# Mutating a nanobody against a Flavobacterium DUF2805 domain-containing protein

Target sequence: MRKSKRPEISSAQTARVKKLALEERNPFEAIKKEFGFSEQEIIEIMKTLLKPDPFEVWRKKAVAAKPKPKAPKIDDFDEDLDGKYYIKNKF

Starting nanobody, numbered sequentially along the chain: QVQLVESGGGLVQAGGSLRLSCAASGSIARYDVLGWYRQAPGKQRELVAAITKAGVLIYADSVKGRFTLSRDNAKNTVYLQMNSLKPEDTAVYYCNVNGYRQYWGQGTQVTVSS

Folding the sequences together gives this model.
Amino acid sequence: MRKSKRPEISSAQTARVKKLALEERNPFEAIKKEFGFSEQEIIEIMKTLLKPDPFEVWRKKAVAAKPKPKAPKIDDFDEDLDGKYYIKNKF
Amino acid sequence: QVQLVESGGGLVQAGGSLRLSCAASGSIARYDVLGWYRQAPGKQRELVAAITKAGVLIYADSVKGRFTLSRDNAKNTVYLQMNSLKPEDTAVYYCNVNGYRQYWGQGTQVTVSS
């Protein structure tokens, strides 16, 4: 199954993935349950379906919905970010 | 950092076919999504077709069944086979790779006459 990944998903399936991703409290779990996509596959699909800013908003919310400890306040001014976050608040 | 060069556009009669190519100056295998977008005059750029790193293909409804996206990672090239072309397919077609950043080609004009 995973070696013979689907070459194409239908527009109905794409719309369903997008709906689950945007509306569910735990989008990764909901989409995995219905479609069997891994988290990385879901991220790639959503990167296709959303413009960059809405995608980043969605991705951060989706990742935060997983049961993880709250991260330190690194996103304020940390220059050791490896391309994940930018310091955007200068004023 | 990667440069993308589209080719294969032109003028074609309705019902005809064209094959677009997008040659990349570097590896395309590392990007999360490879795709084709198009922009007609006075309209916003819209997705035409994309392929994810995992191999999932996504097509706009307006082109499904007529257009086929493929890739050749060894040649760092993405293709769009366009069949049964219609005047409403007239647009500038852009190649896109999307990973940490997005990179775009300069575009190739496709004009479909009735």
């Amino acid at each position: 199954m995973r070696k013979s990944k689907r070459p194409e998903i239908s527009s109905a399936q794409t719309a369903r993935v997008k709906k689950l991703a945007l509306e569910e409290r735990n989008p990764f779990e909901a989409i995995k349950k219905e479609f069997g996509f891994s988290e990385q596959e879901i991220i790639e699909i959503m990167k296709t379906l959303l413009k960059p800013d809405p995608f980043e908003v969605w991705r951060k919310k989706a990742v935060a919905a997983k049961p993880k400890p709250k991260a330190p306040k690194i996103d304020d001014f940390d220059e050791d970010l490896d391309g994940k976050y930018y310091i955007k608040n200068k004023f | 950092q990667v440069q993308l060069v589209e080719s294969g556009g032109g003028l074609v009669q309705a019902g005809g076919s064209l094959r677009l190519s997008c040659a990349a100056s570097g590896s395309i295998a590392r990007y999360d999504v490879l795709g084709w977008y198009r922009q007609a005059p006075g309209k916003q750029r819209e997705l035409v077709a994309a392929i994810t790193k995992a191999g999932v293909l996504i097509y706009a409804d307006s082109v499904k069944g007529r257009f086929t996206l493929s890739r050749d990672n060894a040649k760092n090239t993405v293709y769009l086979q366009m069949n049964s072309l219609k005047p409403e397919d007239t647009a500038v077609y852009y190649c896109n790779v999307n990973g940490y950043r997005q990179y775009w080609g300069q575009g190739t004009q496709v004009t479909v006459s009735s």

All structures and effects on binding here are computational predictions, not measurements.

## Round 1: K to N at position 53, A to D at 54, Y to F at 100

These mutations push predicted binding sharply downward, leaving no reliable pose. The binder's A54 lies against target E41 and E44, so an aspartate there may be repelled.

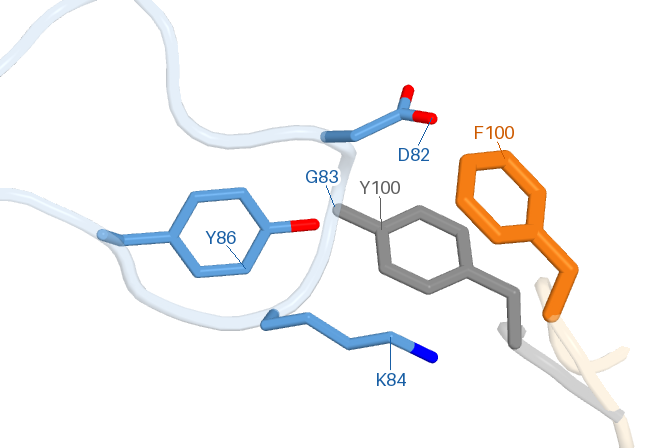
Y to F at position 100, overlaid on the earlier pose near target K84 and Y86, with the old side chain gray, the new orange and target residues blue. Only one of the repeated predictions is pictured each time, with dashes for its possible hydrogen bonds; the text follows the consensus of the predictions, so the two can differ.

## Round 2: D to N at position 32, N to R at 98

The computed verdict is weaker binding than the working design, still the starting nanobody. Binder R98 adds hydrogen bonds to the target backbone at K47 and L50, but N32 trades a salt bridge with target K47 for hydrogen bonds. Losing that charge pair may outweigh the gains.

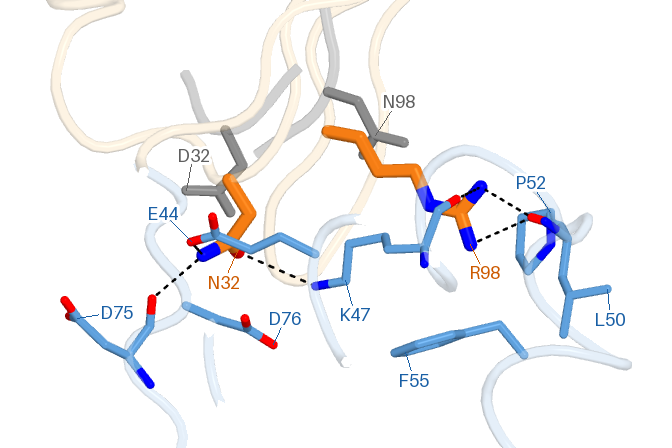
D to N at position 32 and N to R at 98, near target E44, K47 and L50.

## Round 3: Y to S at position 100, Q to G at 102

Modelling places this pair far below the working design, with no dependable pose. Binder Y100 has no steady contact and Q102 only grazes target P52, so the contacts do not explain the drop.

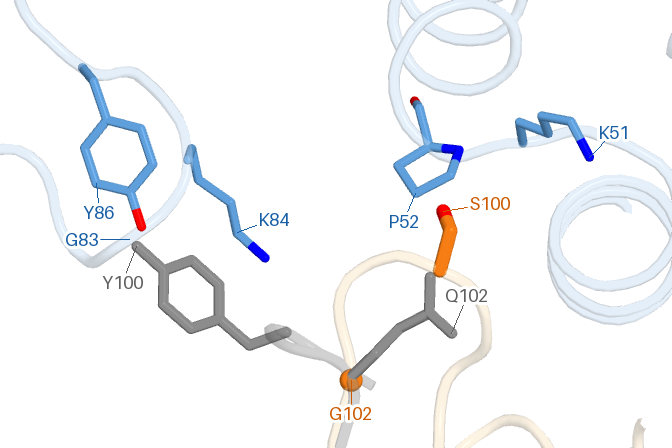
Y to S at position 100 and Q to G at 102, overlaid on the earlier pose near target P52 and Y86.

## Round 4: V to I at position 33, L to N at 57

Once these mutations are introduced, the predicted interaction weakens. Binder I33 still rests on target K47 and T48, but N57 keeps backbone pairing only with target I9, losing P7. The salt bridge from binder K64 to target E8 also disappears, suggesting a looser hold on this strand.

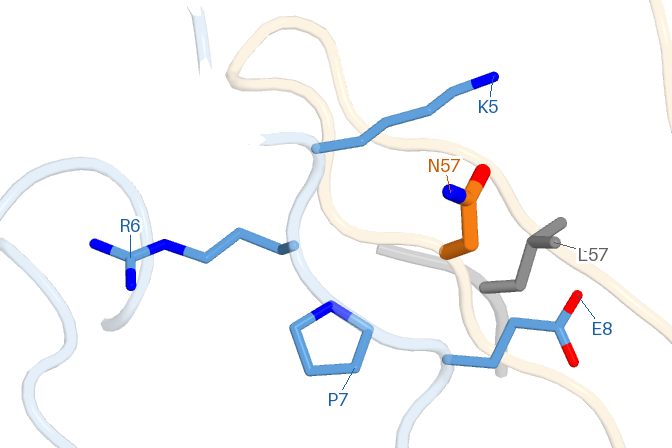
L to N at position 57, beside target P7 and E8.

## Round 5: V to L at position 33, T to I at 52, G to Y at 55

This trio drives expected binding steeply down, and the pose becomes uncertain. All three side chains grow, possibly crowding the target around T48, E44 and R6.

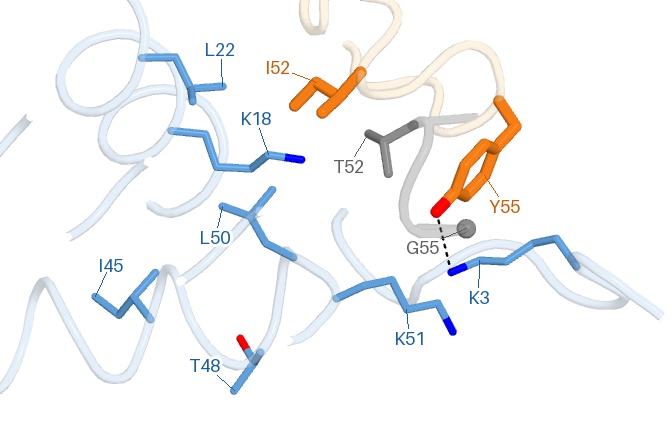
T to I at position 52 and G to Y at 55, with target I45 and T48.

## Round 6: V to Y at position 56, L to D at 57, G to S at 99

The prediction here is much weaker binding, without a trustworthy pose. Tyrosine may not fit where binder V56 meets target I9 and I45, and D57 would bring negative charge beside target E8.

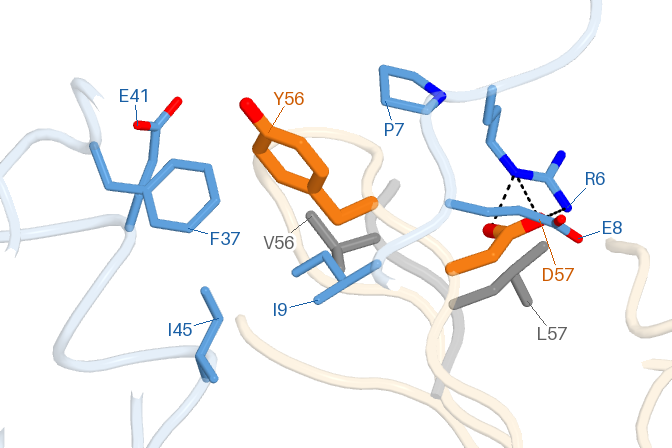
V to Y at position 56 and L to D at 57, near target E8, I9 and I45.

## Round 7: A to E at position 54, L to H at 57

Modelling ranks this variant far beneath the working design. Binder H57 preserves the backbone pairing, while E54 gains packing but puts its charge near target E44. That repulsion may contribute, as may the lost salt bridge between binder K64 and target E8.

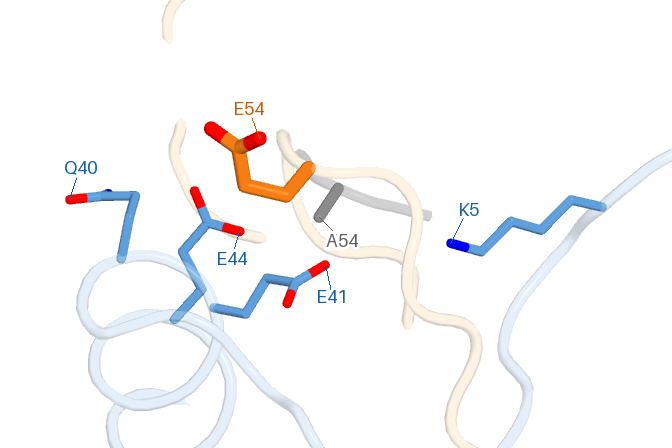
A to E at position 54, beside target Q40, E41 and E44.

## Round 8: K to Y at position 53, N to E at 98, Y to S at 100

With these mutations in place, predicted binding falls greatly and no convincing pose emerges. Of the replaced residues, only N98 makes a firm contact, against target K47. Glutamate could complement that lysine, so the cause is unclear.

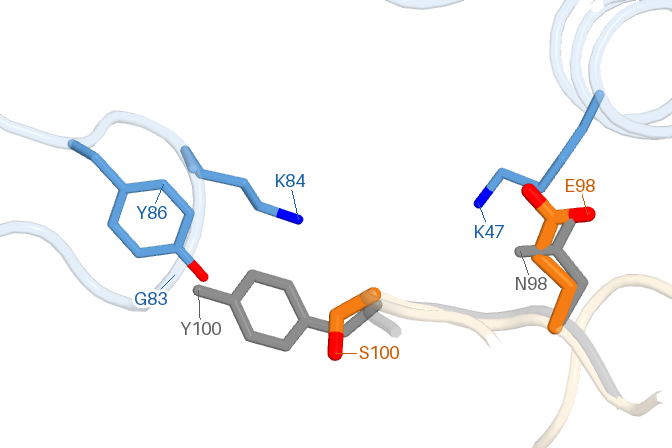
N to E at position 98 and Y to S at 100, overlaid on the earlier pose near target K47 and Y86.

## Round 9: T to I at position 52, Q to E at 102

Together, these mutations lower predicted binding. Binder I52 adds target E41 to its contacts with E44 and I45, while E102 still only brushes target P52. Losses elsewhere may matter more: binder K64 leaves target E8, and binder N98 leaves target K47.

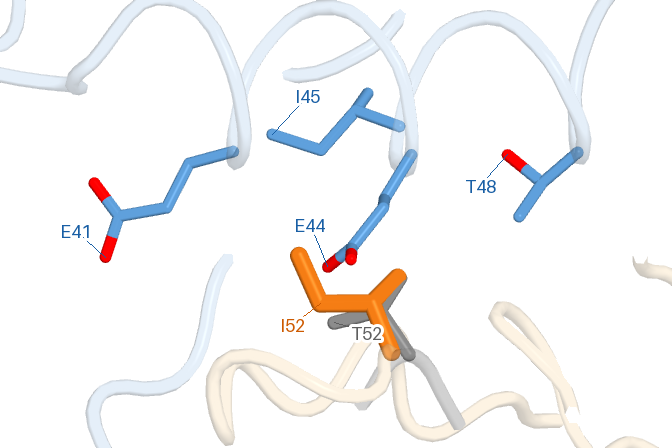
T to I at position 52, against target E41, E44 and I45.

## Round 10: T to Y at position 52, I to W at 58

The computed call is a large loss, with the binder's placement unresolved. Binder T52 and I58 already sit against target I45 and T48 respectively, perhaps leaving too little room for two aromatic side chains.

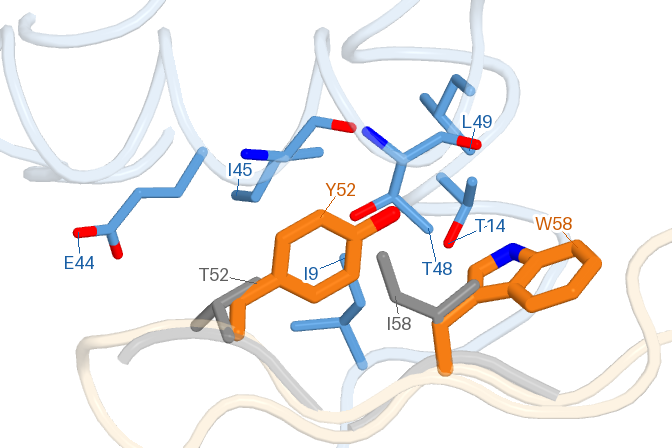
T to Y at position 52 and I to W at 58, overlaid on the earlier pose near target I9, I45 and T48.

## Round 11: N to Y at position 98, Y to D at 100

Modelling places this pair above the working design, and both mutations carry forward. Binder Y98 leans on target K47 as asparagine did, and position 100 still lacks a steady partner. The contacts leave the gain unexplained.

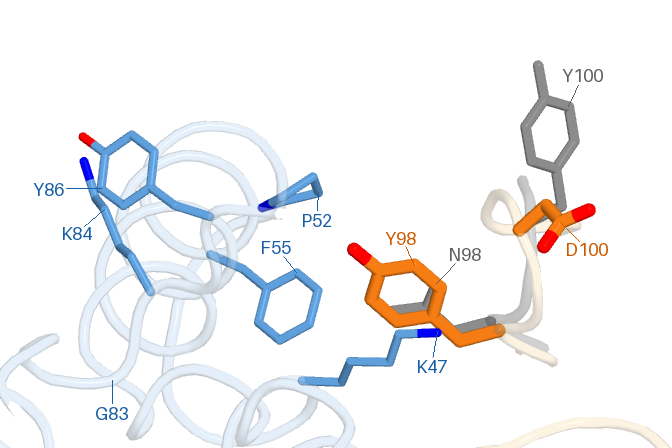
N to Y at position 98 and Y to D at 100, near target K47, P52 and K84.

## Round 12: T to I at position 52, G to I at 99

Once both isoleucines are introduced, the modelled interaction weakens greatly. Binder position 99 loses its backbone hydrogen bond to target K47, and binder positions 52 and 56 lose touch with target I45. A bulky, branched residue replacing glycine may distort CDR3, the third binding loop.

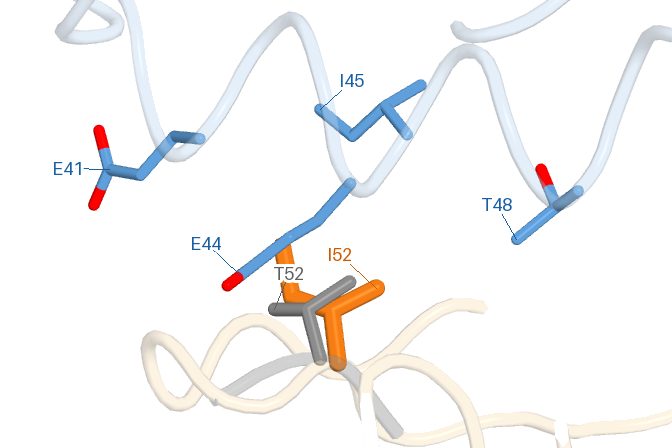
T to I at position 52, near target E44 and I45.

## Round 13: A to R at position 54, Q to E at 102

This pair pushes predicted binding upward and joins the working design. Binder R54 keeps alanine's backbone hydrogen bond to target E44, adds a salt bridge to it, and extends along target Q40 and E41. Binder E102 now settles against target P52. Arginine plausibly suits this acidic patch where aspartate and glutamate do not, though either mutation could supply the gain.

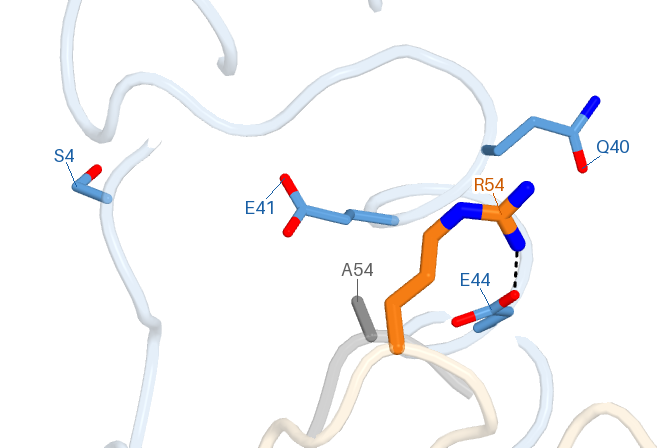
A to R at position 54, beside target Q40, E41 and E44.

## Round 14: T to S at position 52, R to Y at 54, G to T at 99

The predicted result is far weaker binding, with no settled pose. Tyrosine removes the binder's salt bridge to target E44, and threonine puts another branched side chain at 99. Either may hurt.

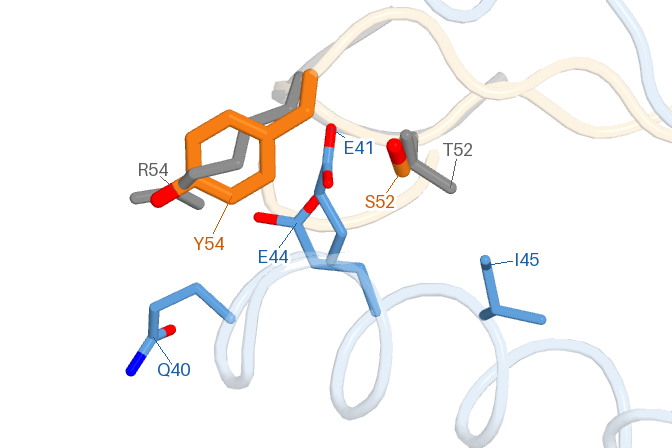
R to Y at position 54 and T to S at 52, overlaid on the earlier pose near target E41, E44 and I45.

## Round 15: T to I at position 52, Y to R at 98, G to D at 99

Modelling ranks this trio above the working design, so all three are kept. Binder I52 gives up a hydrogen bond to target E44 for broader packing across E41, E44 and I45. Binder R98 adds hydrogen bonds to the target backbone at K47 and L50, where a helix end probably offers free carbonyls. Binder D99 retains the backbone bond to target K47.

Both I52 and R98 also appear in earlier losing variants, so their value may depend on the accompanying residues.

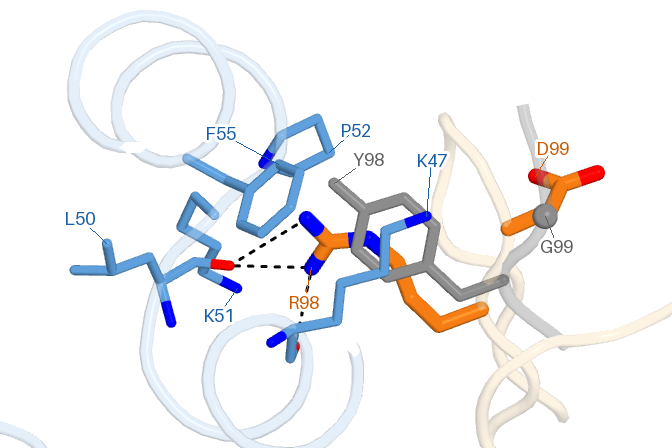
Y to R at position 98 and G to D at 99, near target K47, L50 and P52.

## Round 16: I to A at position 58, Y to W at 59, D to I at 99

After these mutations, the expected interaction weakens sharply and the pose is unreliable. Alanine would give up much of binder I58's packing against target I9, T14 and T48. Tryptophan might also disturb binder Y59's backbone pairing with target I9 and S11.

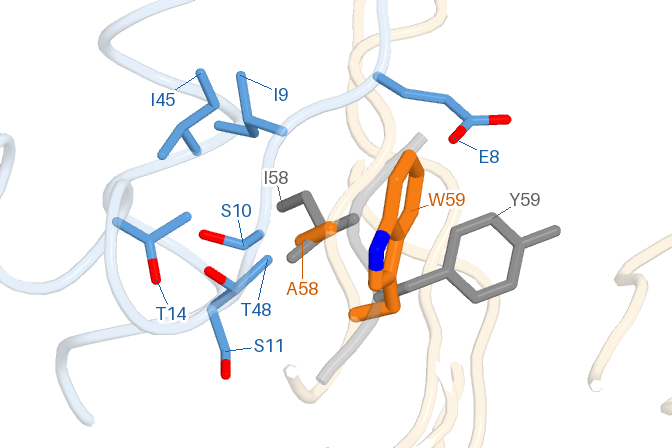
Y to W at position 59 and I to A at 58, overlaid on the earlier pose near target E8, I9 and T48.

## Round 17: R to K at position 54, G to N at 55, D to G at 99

These mutations send predicted binding far down, with no clear placement. Lysine keeps the positive charge facing target E44, and glycine at 99 previously supported the bond to target K47. Crowding near target R6 and P7, which binder G55 skims, is possible but unproven.

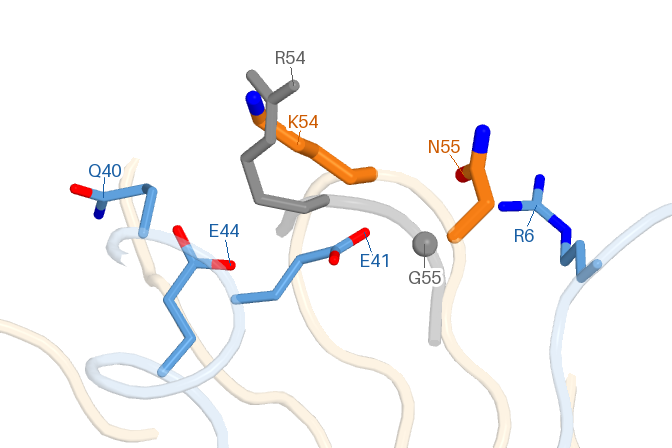
R to K at position 54 and G to N at 55, overlaid on the earlier pose near target R6 and E44.

## Round 18: D to K at position 32, I to K at 52

The computed verdict is much weaker binding, without a credible pose. Binder K32 would replace attraction to target K47 with repulsion, while K52 would press a charge against hydrophobic target I45.

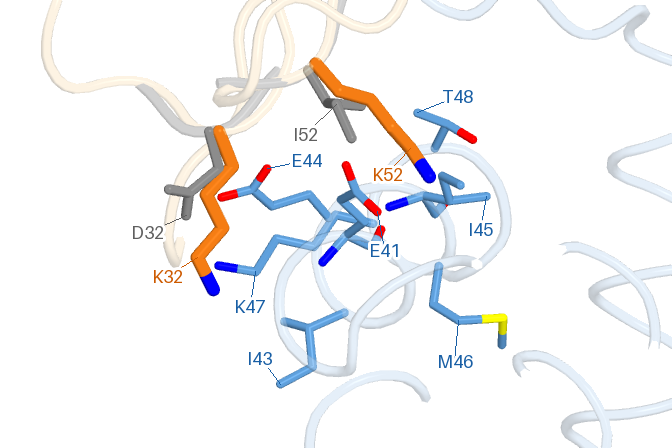
I to K at position 52 and D to K at 32, overlaid on the earlier pose near target E44, I45 and K47.

## The final design and what the target wants

The best design comes from round 15 and is predicted to bind far better than the start, with a confidently modelled interface. It carries I52, R54, R98, D99, D100 and E102.

Final sequence: QVQLVESGGGLVQAGGSLRLSCAASGSIARYDVLGWYRQAPGKQRELVAAIIKRGVLIYADSVKGRFTLSRDNAKNTVYLQMNSLKPEDTAVYYCNVRDDREYWGQGTQVTVSS

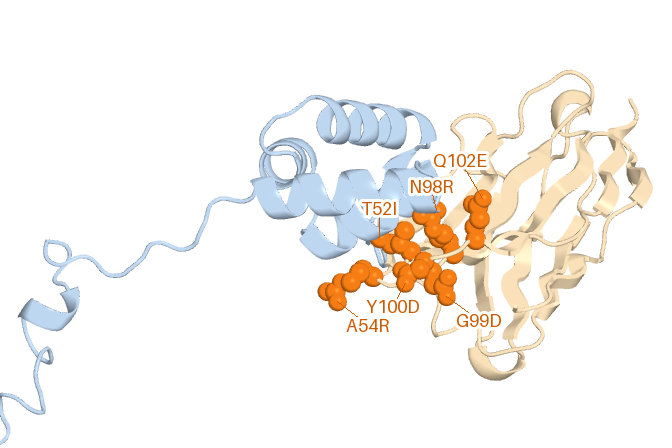
The final complex, with the target pale blue, the binder pale orange and side chains differing from the start as orange spheres.

Along the target's P7 to S11 stretch, the predictions favor backbone pairing by binder L57 and Y59, with aliphatic V56 and I58 against target I9. On the target helix, they favor binder I52 over I45, a long, positive R54 beside E41 and E44, and an acidic D32 paired with K47.

At the helix end, they favor binder R98 bonding to the target backbone, followed by acidic residues. In the final model, binder D99 keeps its backbone bond to target K47, while D100 and E102 form salt bridges with target K47 and K51 respectively.

The predictions disfavor variants with acids at binder position 54, loss of the acid at 32, branched residues at 99, or aromatics at 52, 55, 56 and 58. Because every round combines mutations, each single-position preference remains an inference.